# Nanobody swaps against a Pseudomonas DUF7684 family protein

The target is a DUF7684 family protein from an unclassified Pseudomonas.

Target sequence, possibly a single domain: MMEKCKNGRILLVTDVEYLEEGLGFGWVPYVVLITAYSKPSVEGVVLCKLVNMLLGRGAKSFICAGPFSEALHDEIDRVIYERCEYFHAEEELEVTTTYHDDEPVDDVVGYFVYGASIPDTKSGGLLAIIGEGGQEVRDCLNKYVTKDALK

Starting nanobody, numbered sequentially along the chain: QVQLVESGGGLVQAGGSLRLSCAASGLTFSDAIMGWFRQAPGKEREFVAAIDIVGFTFYADSVKGRFTISRDNSKNTQYLQMNSLKPEDTAVYYCAAQDLLRRSSDDYFDYWGQGTQVTVSS

Computed backbone of the complex, before any changes:
């Protein structure tokens, strides 16, 4: 579901299974939030395809949230490093990854909406991939959404 | 069974052009990162170009501006357009594929073609 944040940016909230349908032409998922509240929520093969797709679509920041977020973060970093090594894509080393396993959900979501996007991207997209156990993050995101119609 | 079949190699004079094709079967082509590598006699195989599942492209510095990789998912085929060829481009060119639906811990590219010879004469 695409929504408009109070800062004017377009937010897509989805899960892994519906992600491809939500990524429209011309929209770039610059900042990606991925929840990791269940250890098997994003597995290696599915994660590898997901990260490769998002990097190819222009993702610049990955924010991992939840008790298993460090492991998720490390797997994302591995994919980025492999693309750099095998494809000579050294500009992708500027893609940032963070993990947040011991922070209030509101602080992490606030960082996702405002913190990661401020320096370089004012029109790029915010993508939240909510897995099993991520309902608190989903509910918190609603605080940042306007009721204005998209169009 | 995955098969990658290269075509389009041959002999060409310096400054000339060739277009390589790689037809793939036995894998879900739209979920594969496709690539080209080359190996000259007595040298290690080296990266030439790659194209990911969303069409983003990568090139070795030695070929940037001269070579263009592309893919056509409807034909399960990738292409390498090689322009302004130089004698140092002489090599066997290999098609490679990484199936993103497989975990790879030892080999990044799971599948390789048999290679096609490109010879650039001065």

All structures and binding effects described here are computed predictions, not measurements.

## Round 1: D31G and L100I

The D31G, L100I variant is predicted to bind less tightly than the starting design, our first reference. In the reference, the binder's Asp31 (CDR1) packs against the target's Lys49 and forms a salt bridge with it, while Leu100 (CDR3) rests on target Lys49 and Asn52. Glycine removes the charge, and isoleucine branches closer to the backbone. Either could matter, but the variant cannot be placed reliably. Both swaps are dropped.

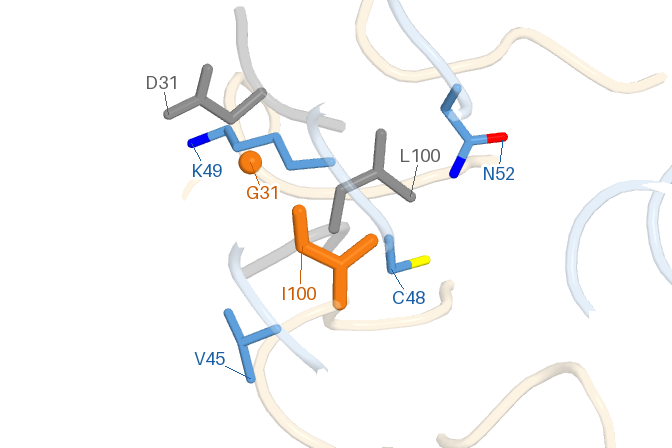
L100I and D31G near target Val45, Cys48, Lys49 and Asn52, with old side chains gray, new ones orange and target residues blue. The close-ups each come from a single predicted structure, whose polar contacts are dashed; the text counts only contacts that most of the models share.

## Round 2: D31W and R102F

Checked computationally, D31W with R102F looks like a downgrade. Tryptophan cannot replace the binder's salt bridge from Asp31 to target Lys49, a plausible cost. Arg102, in CDR3, only grazes target Val45, and without a trustworthy pose the effect of phenylalanine there is unclear. The reference stands.

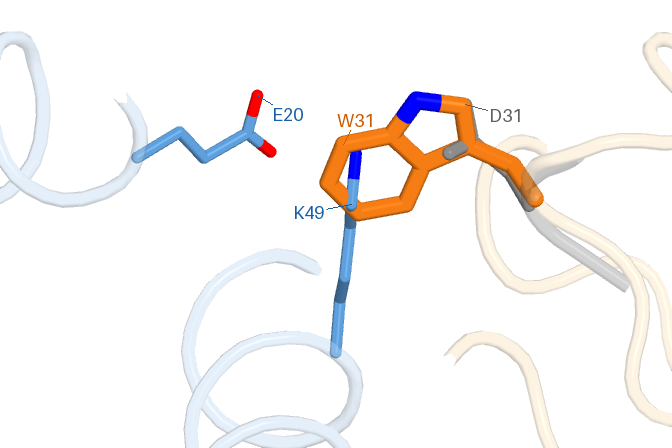
D31W laid onto the earlier design's pose, with target Glu20 and Lys49.

## Round 3: I53E and F58Y

With I53E and F58Y in CDR2, the binder is expected to bind worse. Its Ile53 packs on target Lys49 and Met53, and its Phe58 on target Phe87 and Ala89. Both swaps bring polar groups into largely nonpolar contacts, which may explain why no dependable pose emerges. Neither is kept.

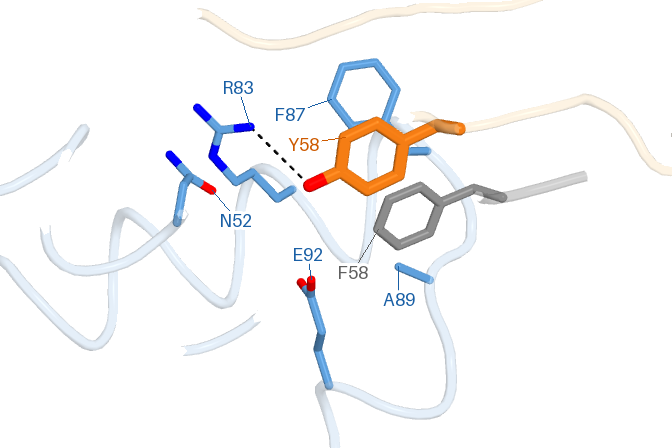
F58Y with target Asn52, Arg83, Phe87, Ala89 and Glu92.

## Round 4: I53K and R103Y

The computed call on I53K with R103Y is unfavorable. The binder's Arg103 (CDR3) has no lasting target contact to lose, whereas lysine at 53 would put a positive charge beside target Lys49. The variant's placement is uncertain, but both charges have now fared poorly at 53, suggesting a preference for a hydrophobic residue. The reference is unchanged.

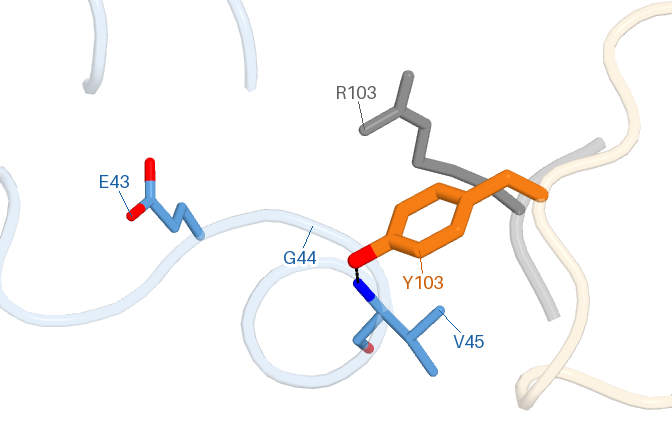
R103Y with target Glu43, Gly44 and Val45.

## Round 5: D52E and F56Y

D52E and F56Y, both in CDR2, are predicted to weaken binding. The binder's Asp52 forms a salt bridge with target Arg83, and its Phe56 just brushes target Gly56. Glutamate keeps the charge but reaches farther, perhaps spoiling the bridge's geometry, while tyrosine adds a hydroxyl. No reliable pose separates these effects, and both are discarded.

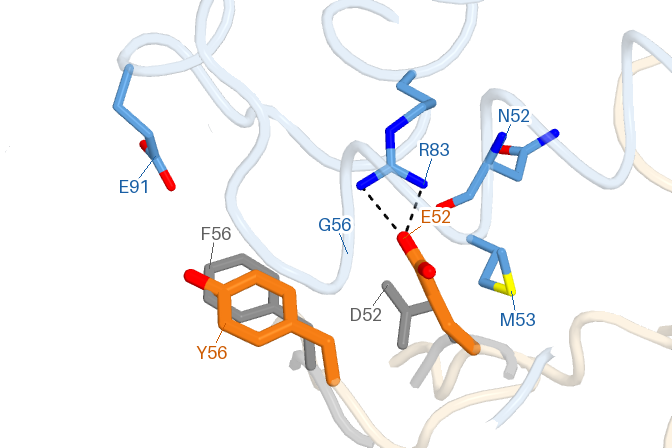
D52E and F56Y with target Asn52, Met53, Gly56, Arg83 and Glu91.

## Round 6: Q98V and R102T

The Q98V, R102T variant is predicted to bind far more tightly than the reference. The contacts do not explain this. In the binder's CDR3, neither glutamine nor valine at 98 touches the target steadily, and Thr102 skims target Val45 much as arginine does. A change in the loop's preferred shape is one possibility. This variant becomes the reference.

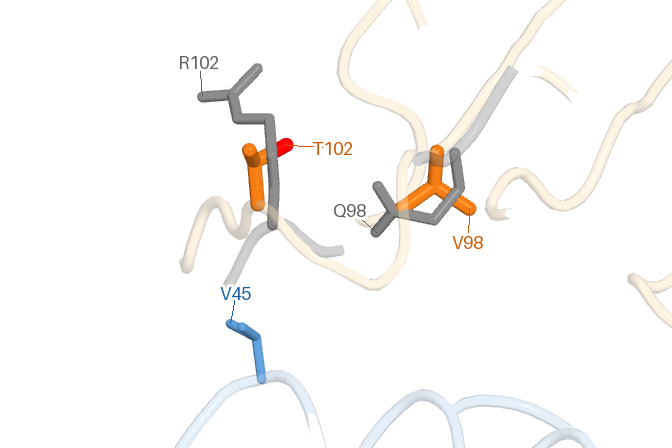
R102T and Q98V with target Val45.

## Round 7: F56L and L100E

In silico, F56L with L100E looks like a large downgrade. In the current reference, the binder's Phe56 packs on target Gly56, and its Leu100 on target Lys49 and Asn52. Glutamate might seem a good partner for that lysine, yet the model finds no convincing pose. Together with round 1, this hints that leucine's shape matters at 100, though the smaller side chain at 56 may contribute. Both swaps are dropped.

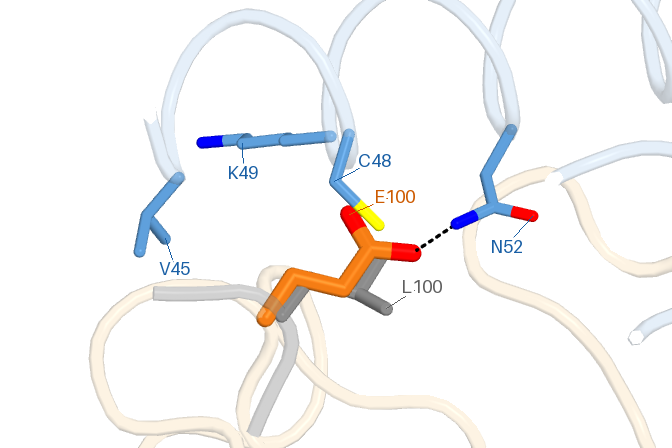
L100E with target Val45, Cys48, Lys49 and Asn52.

## Round 8: F56K and F109M

With F56K and F109M in place, the binder is expected to bind better. Its Lys56 keeps the packing on target Gly56 and adds salt bridges to target Glu91 and Glu92, which plausibly outweigh the like charge of nearby target Arg83. Met109, in CDR3, packs on target Phe87 as phenylalanine does. Elsewhere, the binder's Asp31 loses its packing on Lys49 but retains the salt bridge. The swaps are not tested separately, and both enter the reference.

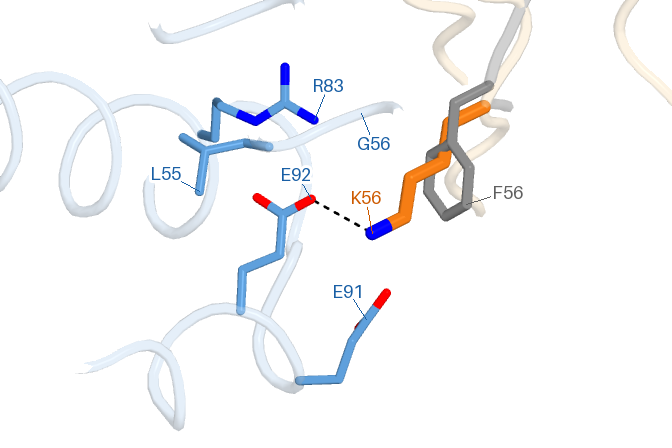
F56K with target Leu55, Gly56, Arg83, Glu91 and Glu92.

## Round 9: I53L and Y108F

The modelled effect of I53L with Y108F is neutral. The binder's Leu53 preserves the packing on target Lys49 and Met53 and also reaches target Asn52. In CDR3, Phe108 lies against target Glu82, Tyr86 and Phe87 just as tyrosine does, so the hydroxyl appears dispensable. These conservative swaps seem tolerated, but the reference stays.

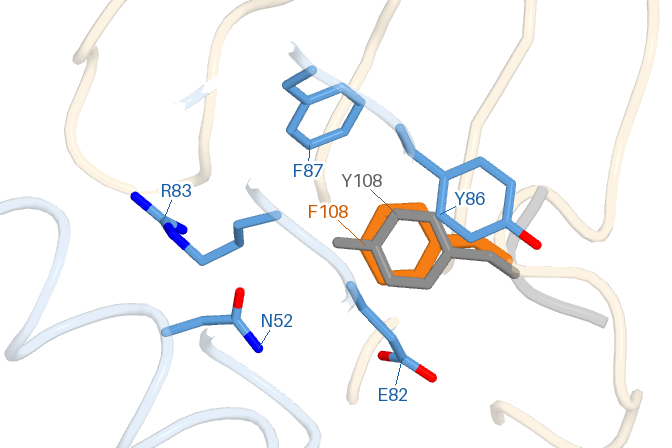
Y108F with target Asn52, Glu82, Arg83, Tyr86 and Phe87.

## Round 10: V98Q and Y108R

V98Q and Y108R together are predicted to strengthen binding. The binder's restored Gln98 now packs on target Phe87, where valine has no steady contact. Arg108 keeps target Tyr86, an aromatic partner that suits arginine's flat, charged end, but gives up Glu82 and Phe87. Nearby, the binder's Arg103 gains packing on target Cys48 and its Leu101 loses contact with Lys49, suggesting that CDR3 resettles.

Both swaps are carried forward. Val98 is evidently unnecessary in this setting, which points to Thr102 as the useful part of round 6 without proving it.

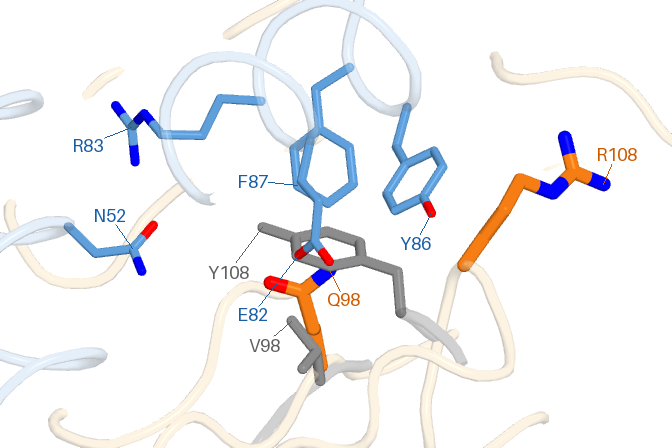
Y108R and V98Q with target Asn52, Glu82, Arg83, Tyr86 and Phe87.

## Round 11: D31T and F58E

The D31T, F58E variant is predicted to bind far less tightly than the reference and has no credible pose. Threonine forfeits the binder's salt bridge to target Lys49. Glutamate replaces the ring that covers target Phe87 and Ala89 with a charge, poorly suited to that nonpolar patch. Either change could be responsible, and neither is kept.

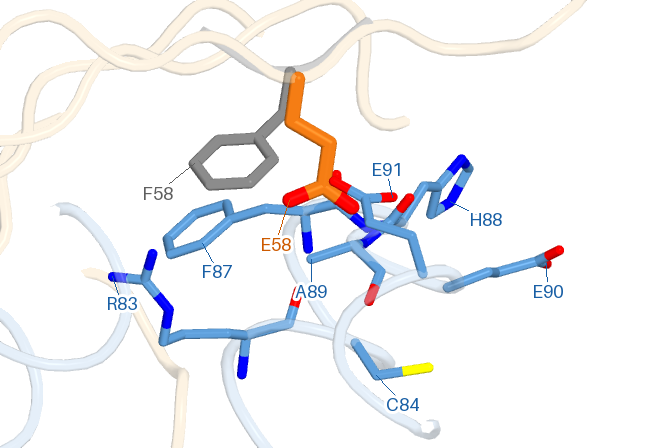
F58E laid onto the earlier design's pose, with target Arg83, Phe87, His88, Ala89 and Glu91.

## Round 12: S30W and S105K

Checked computationally, S30W with S105K looks like a wash. The binder's Ser30 (CDR1) and Ser105 (CDR3) only graze target Lys49 and Glu82, respectively. Trp30 makes a backbone hydrogen bond to Lys49. Lys105 forms a salt bridge with target Glu75 and packs on target Arg78, whose like charge may offset the gain. New contacts at the rim bring no clear predicted benefit, so the reference holds.

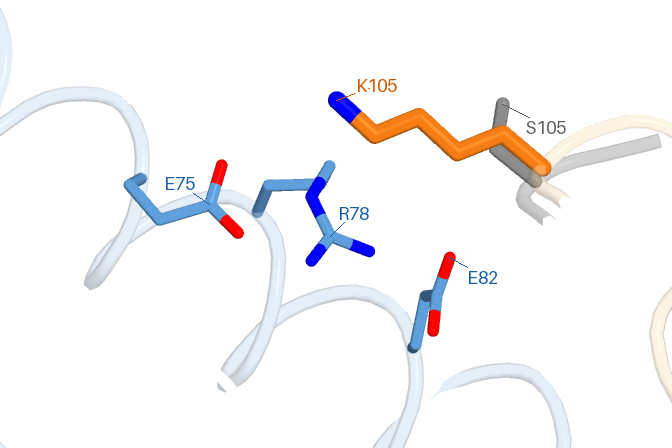
S105K with target Glu75, Arg78 and Glu82.

## Round 13: V54L and K56R

With V54L and K56R, the binder is expected to bind much worse. Its Val54 (CDR2) nestles against target Met53, Gly56 and Arg57, where leucine may be too large. Arginine at 56 keeps the charge that pairs with target Glu91 and Glu92, but brings a bulkier end near target Arg83. With the pose unresolved, both explanations remain guesses. The swaps are discarded.

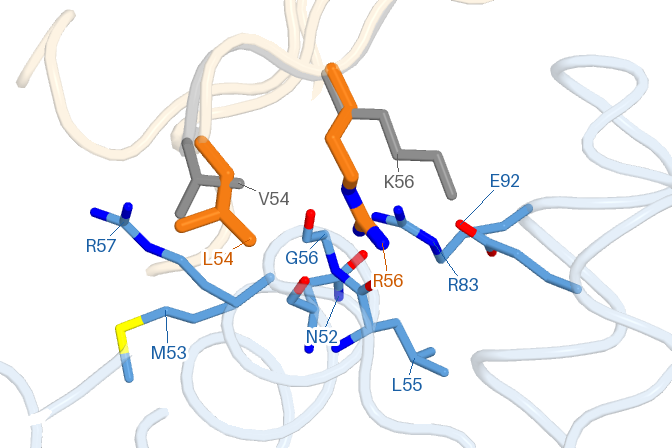
K56R and V54L laid onto the earlier design's pose, with target Asn52, Met53, Gly56, Arg57, Arg83 and Glu92.

## Round 14: I33V and K56Y

The computed call on I33V with K56Y is strongly unfavorable, and the variant cannot be positioned with confidence. Valine shortens the binder's Ile33 (CDR1), probably loosening its packing on target Phe87. Tyrosine at 56 cannot form lysine's salt bridges with target Glu91 and Glu92. The reference is retained.

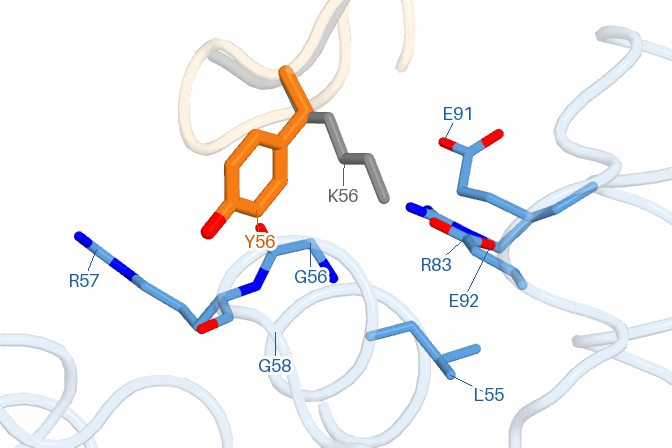
K56Y laid onto the earlier design's pose, with target Gly56, Arg83, Glu91 and Glu92.

## Round 15: S30N and Y59L

S30N and Y59L are predicted to leave binding about unchanged. The binder's Asn30 skims target Lys49 as serine does, and Leu59 (CDR2) loses only tyrosine's glancing touch on target His88. Both positions appear peripheral, and the reference stays.

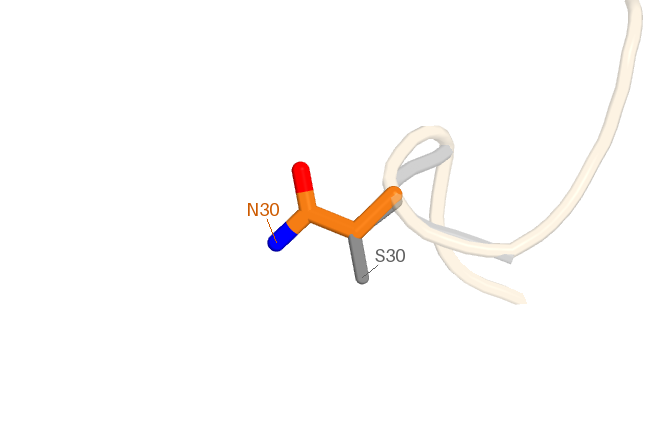
S30N, with no target residue close enough to be drawn.

## The resulting design

The best design is the round 10 reference, predicted to bind far better than the start and with a confidently modelled interface. It carries F56K, R102T, Y108R and F109M, with Gln98 restored.

Final sequence: QVQLVESGGGLVQAGGSLRLSCAASGLTFSDAIMGWFRQAPGKEREFVAAIDIVGKTFYADSVKGRFTISRDNSKNTQYLQMNSLKPEDTAVYYCAAQDLLTRSSDDRMDYWGQGTQVTVSS

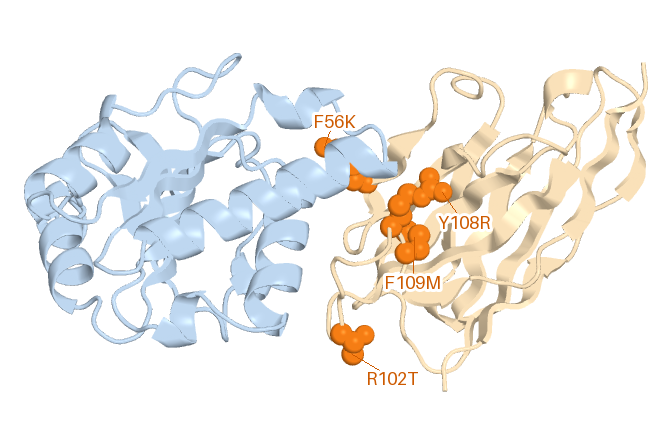
The final complex, with the target pale blue, the binder pale orange and side chains that differ from the start as orange spheres.

## What this target wants

The predictions favor a mostly nonpolar cover for target Phe87, supplied by the binder's Ile33, framework Phe47, Ala50, Phe58, Gln98 and Met109, with Arg108 on neighboring target Tyr86. Along the target's helix from Val45 to Arg57, they favor aliphatic side chains: Ile or Leu at binder position 53, Val54, Leu100 and Leu101.

Matched charges complete the modelled interface. The binder's Asp31 pairs with target Lys49, Asp52 with Arg83, Lys56 with Glu91 and Glu92, and Arg103 with Glu82. Threonine is favored at binder position 102, though its contacts do not show why, while positions 30, 59 and 105 appear tolerant.

The predictions argue against removing the binder's Asp31, putting charges at 53, 58 or 100, or giving up Lys56. Even similar residues deserve caution, since D52E, L100I, V54L, K56R and I33V all appear in variants with weaker predicted binding. Because every swap is tested with a partner, these preferences for individual positions remain inferences.